A minibinder for a Bacteroidaceae RNA polymerase sigma factor

The target was an RNA polymerase sigma factor from Bacteroidaceae.

Target sequence: MYNDELIESSKIKWQLFLKGDDDAYAWLYSRYVQQLYQYGCRFTTDTEMVKDCVQDVFVNVYRQKDRYSSPPDNVKIYLMSSLRNSIFNVFNKGNLHDTYISNINYEFDLSVEEKLIETEDETSQKHTVAHLLNTLSPRQREIIYYRFFEGLDYSAICELMGLNYQSAYNLLQRSLSRLREMYGILPFFFLF

Starting binder sequence: MSEGEKRAREIARKAKATDDPAKKREYQRQLQEIMADAQDPDQQGLKPLAFVFYILILLSLPP

Predicted structure:
């Protein structure tokens, strides 16, 4: 119920913002700025670039106030998507020749989750599961994060990653298959 | 131990006790539901635990 209450509160605040309530805009900023910063830091260690992109997301939302007809269905997912796009645009400018986001070479950091897994895994396989996440590609780590650590449904994942349902489903299944494949080839001493 | 953690451990125990792949997959679905529902800040350890159990069940299933 915490997530559902925040979704509804955020939509109400967004509606007030569209009607000119700047206190509602400030509420949205306060509620989401740290979450967006933490999310952005998964893509890069350049924390100043992440801060700039987070500010750009909120500045753009305010500047485009008159272009919105209604709140997003999920404000958090909309803001996360906006930040991801802003970060990838910075990556594109650094690469000069690639205008397609799908060709960007990026990172997706799961080191916090790996440490938590190592702490919470009470089986003899604790290092195995955490280590397997390092075998994934950045896109595979990203979708694992959304599905399992953010608890997002496919609709939200599709919005964030710019995928249709079939592509998101296939990417997740390939990610799980990769974990199984890599389990079969890990050195024996990592299994104990 | 929280109620969510107790339930995740119970699901993992039941999954280990069965050889039925359909039952194992149902237990995976229940673990995913726990992860999706664990949005409360005091449940931060629950998602990693449920994920470990999900993967261990995955590894026990045929390809």
């Amino acid at each position: 119920m915490y997530n559902d209450e925040l979704i509804e509160s955020s939509k109400i605040k967004w509606q007030l913002f569209l009607k000119g309530d700047d206190d509602a805009y400030a509420w949205l900023y306060s509620r989401y700025v740290q979450q967006l910063y933490q999310y952005g830091c998964r893509f890069t260690t350049d924390t100043e670039m992440v801060k700039d992109c987070v500010q750009d997301v909120f500045v753009n939302v305010y500047r485009q106030k008159d272009r919105y007809s209604s709140p997003p269905d999920n404000v958090k997912i909309y803001l996360m998507s906006s930040l991801r796009n802003s970060i990838f645009n910075v990556f594109n400018k650094g690469n000069l020749h690639d205008t397609y986001i799908s060709n960007i070479n990026y990172e997706f950091d799961l080191s916090v989750e790996e440490k938590l897994i190592e702490t919470e895994d009470e089986t003899s396989q604790k290092h195995t599961v955490a280590h397997l996440l390092n075998t994934l590609s950045p896109r595979q780590r990203e979708i694992i994060y959304y599905r399992f650590f953010e608890g997002l449904d496919y609709s939200a994942i599709c919005e964030l990653m710019g995928l249709n349902y079939q592509s998101a489903y296939n990417l997740l299944q390939r990610s799980l298959s990769r974990l199984r494949e890599m389990y079969g080839i890990l050195p024996f001493f990592f299994l104990f | 131990m929280s109620e969510g953690e107790k339930r995740a451990r119970e699901i993992a125990r039941k999954a280990k006790a069965t050889d039925d792949p359909a039952k194992k997959r149902e237990y995976q679905r229940q673990l995913q539901e726990i992860m999706a529902d664990a949005q409360d800040p005091d449940q931060q350890g629950l998602k990693p635990l449920a994920f470990v159990f999900y993967i261990l069940i995955l590894l026990s299933l045929p390809p």

All structures and binding outcomes described here were computed, not measured.

The first step, F51L, was predicted to weaken binding. Phe51, in the binder's third helix, had lain against the target's Ile117, Val129, Leu133, Ile144, Phe148 and Phe149. The variant could not be placed reliably, perhaps because leucine filled this hydrophobic site less fully than an aromatic ring.

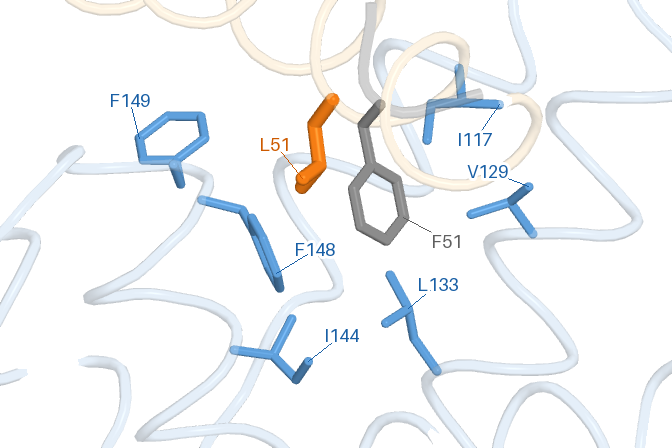
F51L near the target's Val129, Phe148 and Phe149, with the old side chain gray, the new one orange and target residues blue. In every panel, a dashed line is a polar contact in that particular model; the discussion ignores those that don't recur across predictions.

With L49H, the binder was predicted to bind more weakly. Leu49, in the same helix, had rested against the target's Glu120. Histidine is more polar, but the variant's position was uncertain, and that earlier contact did not explain the loss.

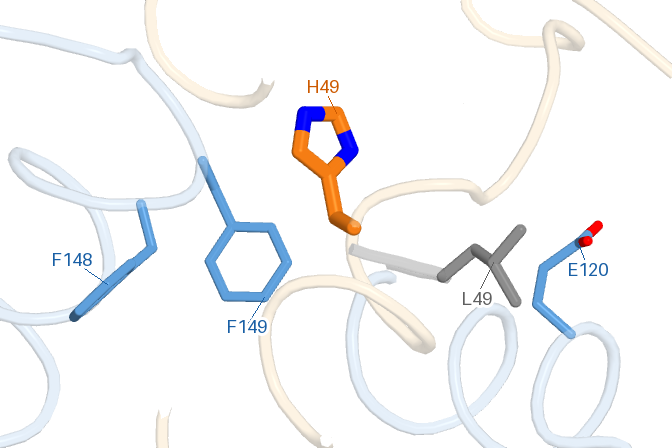
L49H, overlaid on the earlier pose, near the target's Glu120, Phe148 and Phe149.

Together, V52L, L56V and P63Q gave weaker predicted binding. Binder Val52 had met the target's Ile117 and Asp121, Leu56 its Thr123 and Gln125, and the terminal Pro63 had grazed Arg180. No dependable arrangement emerged, so the effects could not be separated.

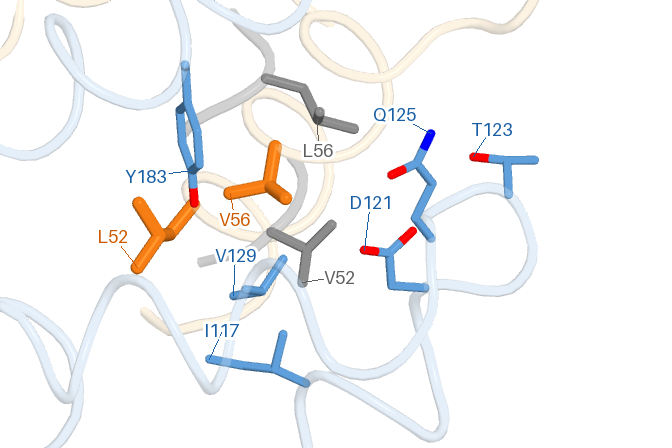
V52L and L56V near the target's Ile117, Asp121, Thr123 and Gln125.

The Q39W variant was predicted to bind more weakly. From a binder loop, Gln39 had touched the target's Asn3 and hydrogen-bonded to the backbone of Glu150. A bulky indole may have been unable to reproduce that bond, although the variant's placement was too doubtful to tell.

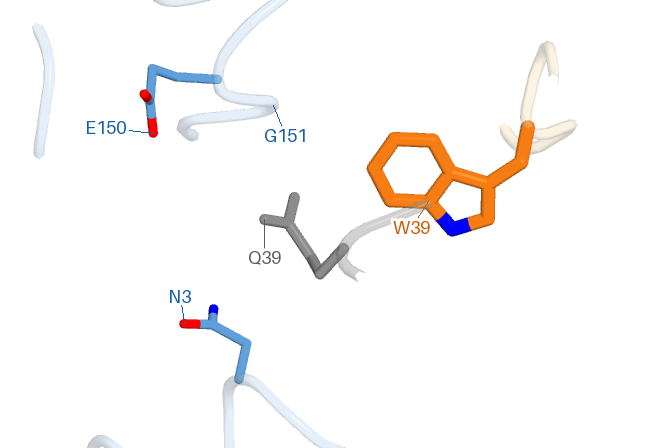
Q39W, overlaid on the earlier pose, near the target's Asn3 and Glu150.

The next step combined L49G, F51L and L59R, and predicted binding weakened, again without a trustworthy pose. F51L had already been unfavorable alone. In addition, glycine removed the side chain that had met the target's Glu120, and arginine put a positive charge where Leu59 had adjoined the target's Arg180 and Tyr183.

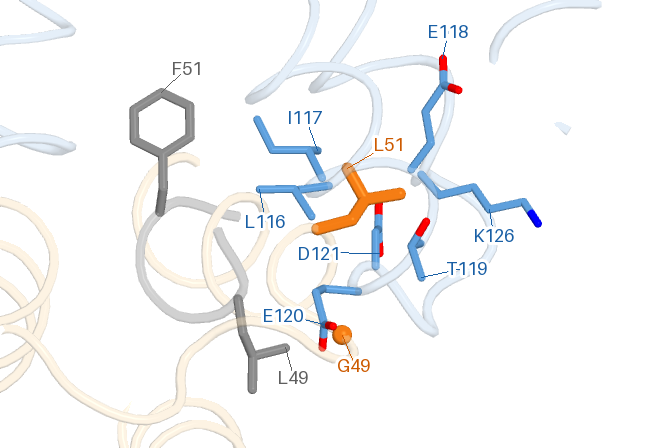
F51L and L49G, overlaid on the earlier pose, near the target's Leu116, Ile117 and Glu120.

A binder carrying R9Q, L49M and I55M was predicted to bind more weakly. Glutamine removed the charge behind the first helix's salt bridge to the target's Glu122, while flexible methionines replaced branched side chains facing Glu120 and Val129. With the pose unresolved, any of these could have mattered.

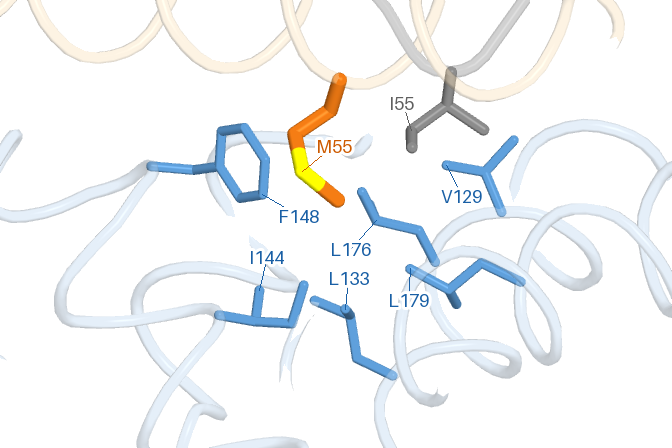
I55M near the target's Val129, Leu133 and Phe148.

For Q32R, F51Y and L61K, the prediction was weaker binding. Gln32, in the binder's second helix, had leaned on the target's Phe148, and Leu61 had made a backbone hydrogen bond to its Arg180. The variant found no convincing position. The new hydroxyl at position 51 may have suited its hydrophobic surroundings poorly, but two positive charges arrived with it.

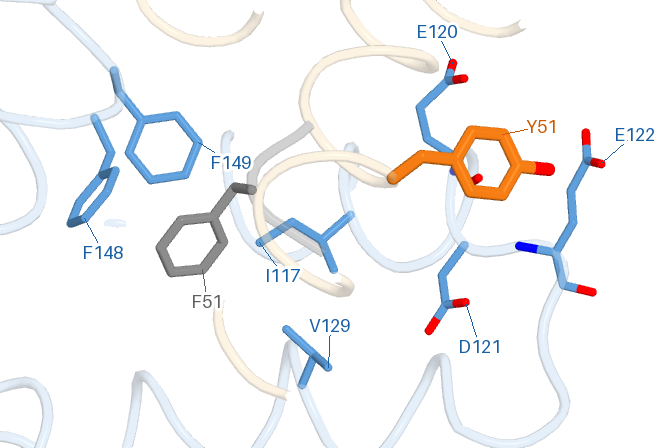
F51Y, overlaid on the earlier pose, near the target's Ile117, Val129, Phe148 and Phe149.

The variant with Q28L, D37N and Y54F was predicted to bind much more tightly and became the running best. Binder positions 28 and 37 had no lasting target contact before or after. Tyr54 had met the target's Phe148 and Leu176, whereas Phe54 kept only Phe148. The binder shifted: Glu5 reached the target's Leu116, Arg9 settled against Glu122, and Lys47 formed a salt bridge with Glu150, while Gln32 and Met35 loosened from Phe148 and Gln39 left Asn3. Shedding a hydroxyl beside hydrophobic residues may have helped, but no replacement was tested alone.

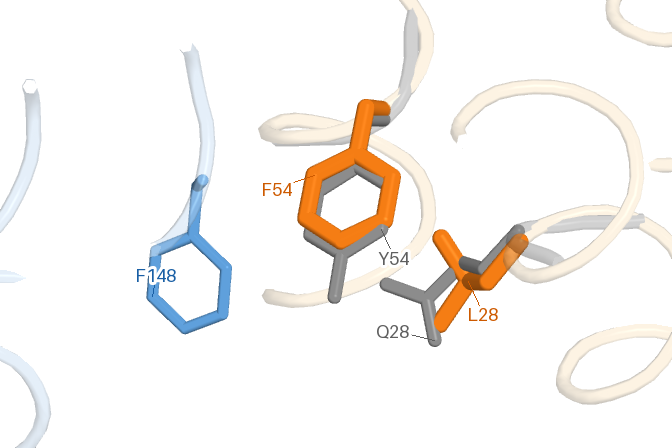
Y54F and Q28L with the target's Phe148, the old binder overlaid on the new pose.

G45S left predicted binding essentially unchanged and was not kept. Gly45, in the binder's third helix, had only brushed the target's Leu116, and serine made no persistent contact.

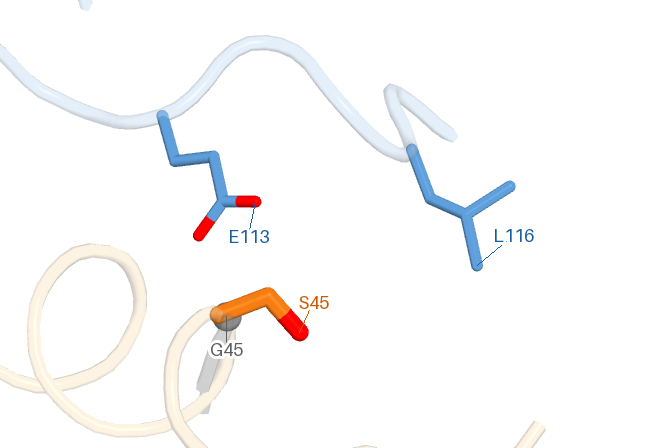
G45S near the target's Glu113 and Leu116.

With V52H, F54N and P62E, the design was predicted to bind much more weakly. Binder His52 retained valine's contacts with the target's Gln125, Lys126 and Val129 but lost Val112. Asn54 scarcely reached Phe148, and Glu62 lost proline's faint contact with Arg180. The binder's Lys47 also came near the like-charged target Lys76. Putting polar groups at two hydrophobic contacts was a plausible cause.

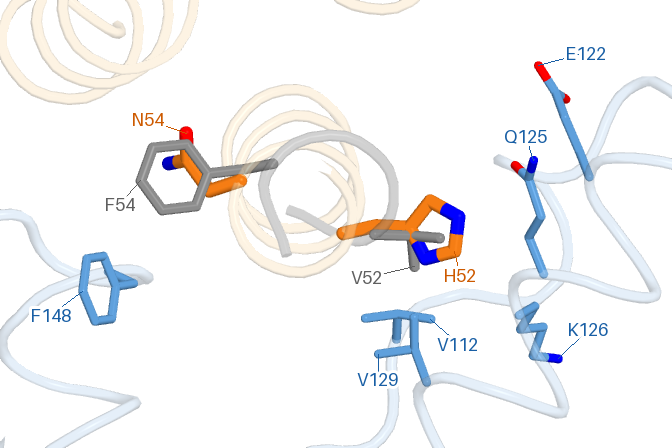
V52H and F54N near the target's Val112, Gln125, Val129 and Phe148.

The single replacement P48K was predicted to tighten binding and was carried forward. Pro48, early in the binder's third helix, had touched only the target's Val112. Lysine kept that contact, added Glu114 and Phe149, and hydrogen-bonded to the backbone of Glu113. Its reach and positive charge probably suited this acidic loop, outweighing the loss of Phe51's contact with the target's Ile144 and Leu61's backbone bond to Arg180.

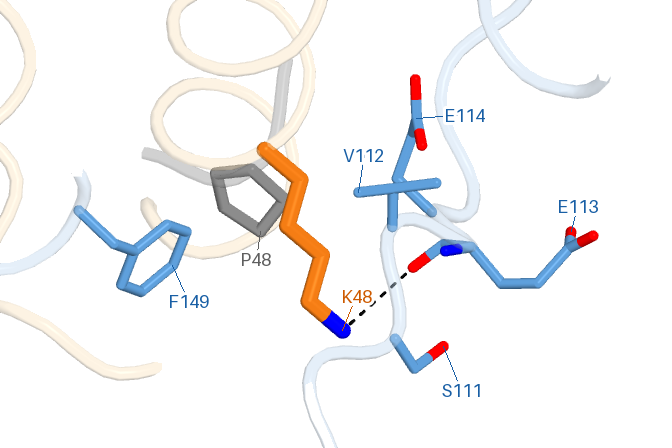
P48K near the target's Val112, Glu113, Glu114 and Phe149.

P62L was predicted to bind about as tightly as the running best and was set aside. In the binder's tail, leucine met the target's Leu176 and Arg180, with a backbone hydrogen bond to the latter, which proline had merely grazed. Neighboring Pro63 lost its contact with Arg180, perhaps offsetting the gain.

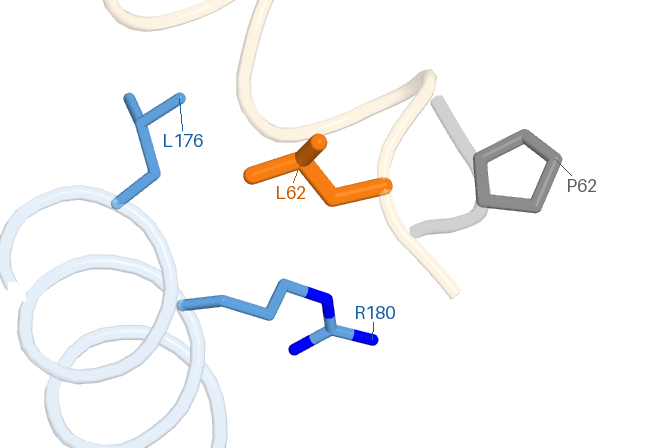
P62L near the target's Leu176 and Arg180.

Combining K48E, F51Y and L56E gave much weaker predicted binding. Binder Glu48 formed a salt bridge with the target's Arg42 but gave up Glu113 and Glu114. Tyr51 lost Val112, and Glu56 hydrogen-bonded to Gln125 while losing leucine's contacts with Val129 and Tyr183. The binder moved, releasing the target's Leu116 and Ile117. The new polar bonds apparently could not repay the lost packing and the charge reversal beside an acidic loop.

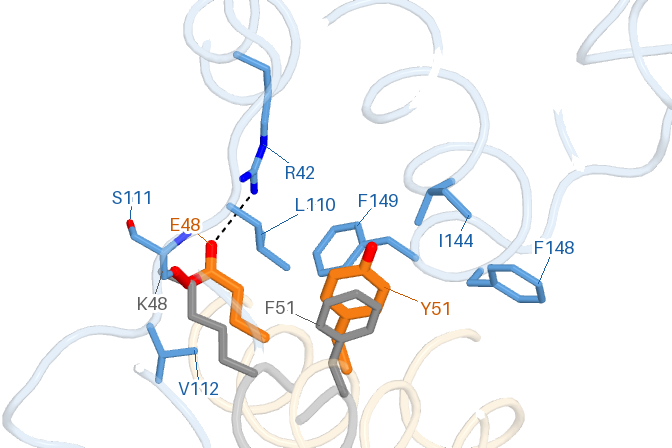
F51Y and K48E near the target's Arg42, Val112, Phe148 and Phe149.

The step comprising R9N, M35W and P63W was predicted to weaken binding greatly. Binder Arg9 had made a salt bridge with the target's Glu122 and a hydrogen bond to the backbone of Ile117; the shorter, neutral asparagine only hydrogen-bonded to Glu122. Trp35 gained a hold on Phe149, and Trp63 added Ser177 to its Arg180 contact. Elsewhere, Lys47 lost its salt bridge, and Lys48 traded its backbone bond for a salt bridge with Glu114. The added bulk seemingly did not compensate for the disturbed anchors.

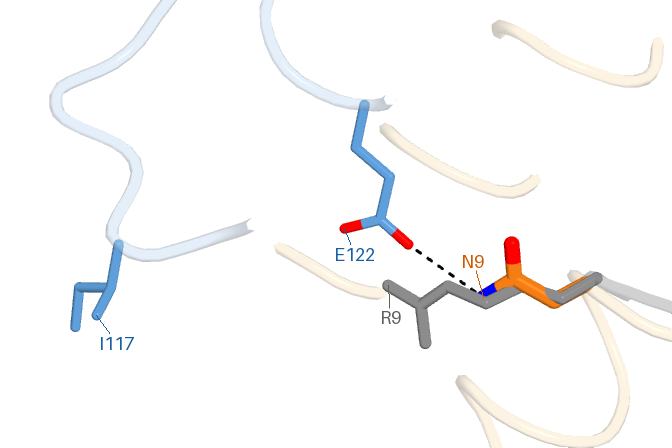
R9N near the target's Ile117 and Glu122.

After E5L, Q44E and L46F, the binder was predicted to bind more weakly. Leu5 had less contact with the target's Leu116 than glutamate had, and Phe46, like the leucine before it, hardly reached that residue. Glu44 paired with the target's Arg42 instead of skimming Phe149. Binder Arg9 moved from Ile117 to Leu116 and Glu118, while Lys48 let go of Glu113 and Glu114, which may have contributed to the loss.

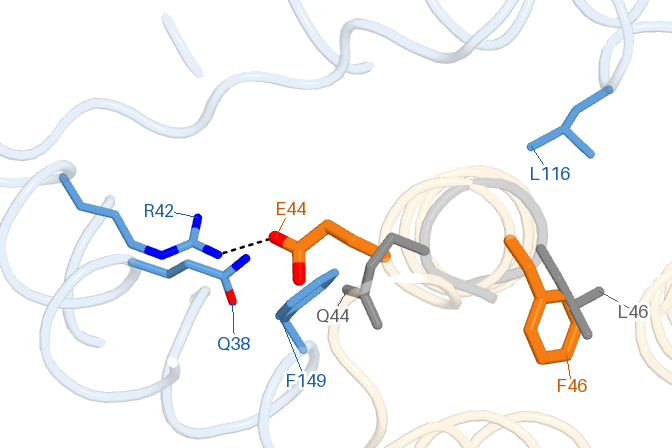
Q44E and L46F near the target's Arg42, Leu116 and Phe149.

Much weaker binding was predicted for L49F, L59R and P63A. Binder Phe49 kept the target's Leu116 and added Glu122. Arg59 retained Leu179 and Tyr183, left Arg180, reached Leu132 and Leu186, and hydrogen-bonded to the backbone of Met182. Ala63 kept little of proline's contact with Arg180. Contacts increased overall and did not explain the result, though holding a charge among leucines may have been costly.

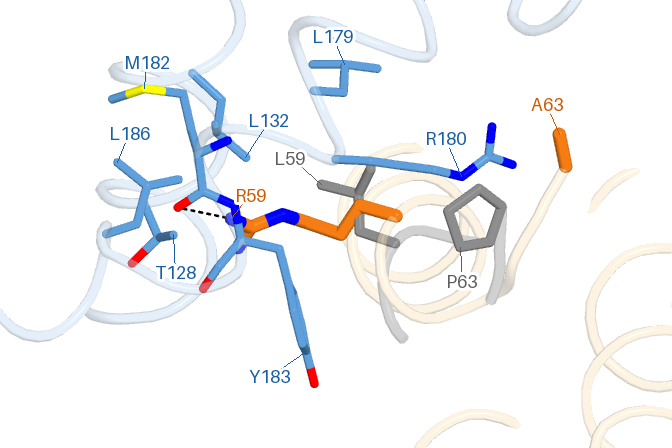
L59R and P63A near the target's Leu132, Leu179, Arg180 and Tyr183.

The design bearing Q32M, M35F and L56K was predicted to bind much more weakly, with no reliable placement. Binder Gln32 and Met35 had been only marginally in touch with the target around Phe148, whereas Leu56 had lain against Gln125, Val129 and Tyr183. A charge at that largely nonpolar contact was a possible cause, though it was not isolated.

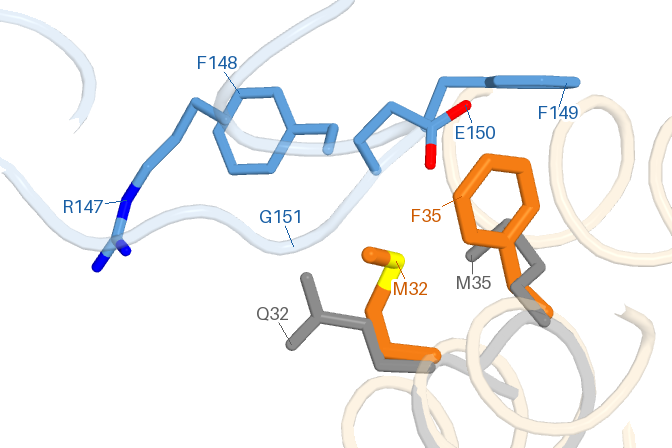
M35F and Q32M, overlaid on the earlier pose, near the target's Arg147, Phe148 and Phe149.

R13K, K47R and L49M made no appreciable difference to predicted binding and were not retained. Binder position 13 stayed clear of the target, and Met49 met Leu116 as leucine had. Arg47 preserved the Phe149 contact and Glu150 salt bridge, adding a hydrogen bond to the Phe149 backbone. Despite further new contacts from Gln32 and Asn37, these conservative replacements seemed merely tolerated.

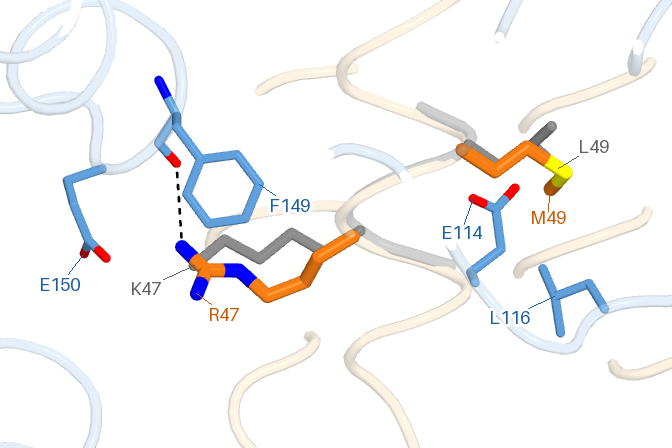
K47R and L49M near the target's Leu116, Phe149 and Glu150.

The best design overall carried Q28L, D37N, P48K and Y54F. It had a confidently modelled interface and was predicted to bind much more tightly than the starting binder.

Final binder sequence: MSEGEKRAREIARKAKATDDPAKKREYLRQLQEIMANAQDPDQQGLKKLAFVFFILILLSLPP

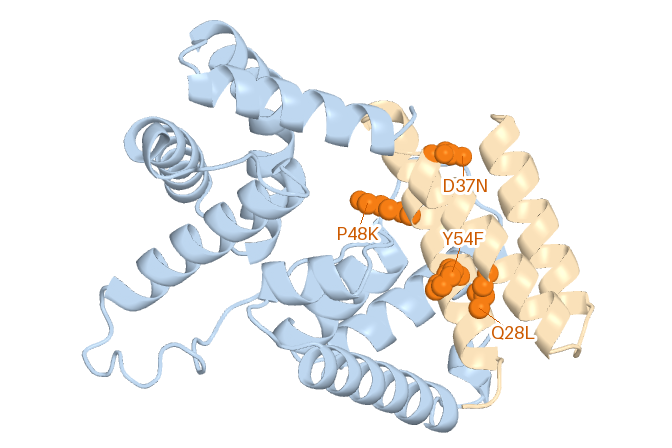
The final complex, with the target pale blue, the binder pale orange and the side chains that differ from the start as orange spheres.

The predictions favored a hydrophobic face on the binder's third helix. Phe51 covered the target's Leu110, Val112, Phe148 and Phe149, with Phe54 and Leu58 also against Phe148. Aliphatic Val52, Ile55 and Leu56 gathered around the target's Val129, and Leu59 met Leu179, Arg180 and Tyr183. Around this face, the predictions favored long, positive side chains on the binder: Arg9 for the target's Glu122, lysine or arginine at 47 for Glu150, and Lys48 for the loop bearing Glu113 and Glu114.

They disfavored leucine at binder position 51, histidine at 49 and tryptophan at 39, each tested alone in the starting design. Polar or charged replacements at 51, 52, 54, 56 and 59, and the loss of positive charge at 9 or 48, also appeared best avoided, although that evidence came from combined replacements. Extra contacts from the binder's second helix or tail brought no predicted gain in the variants tried.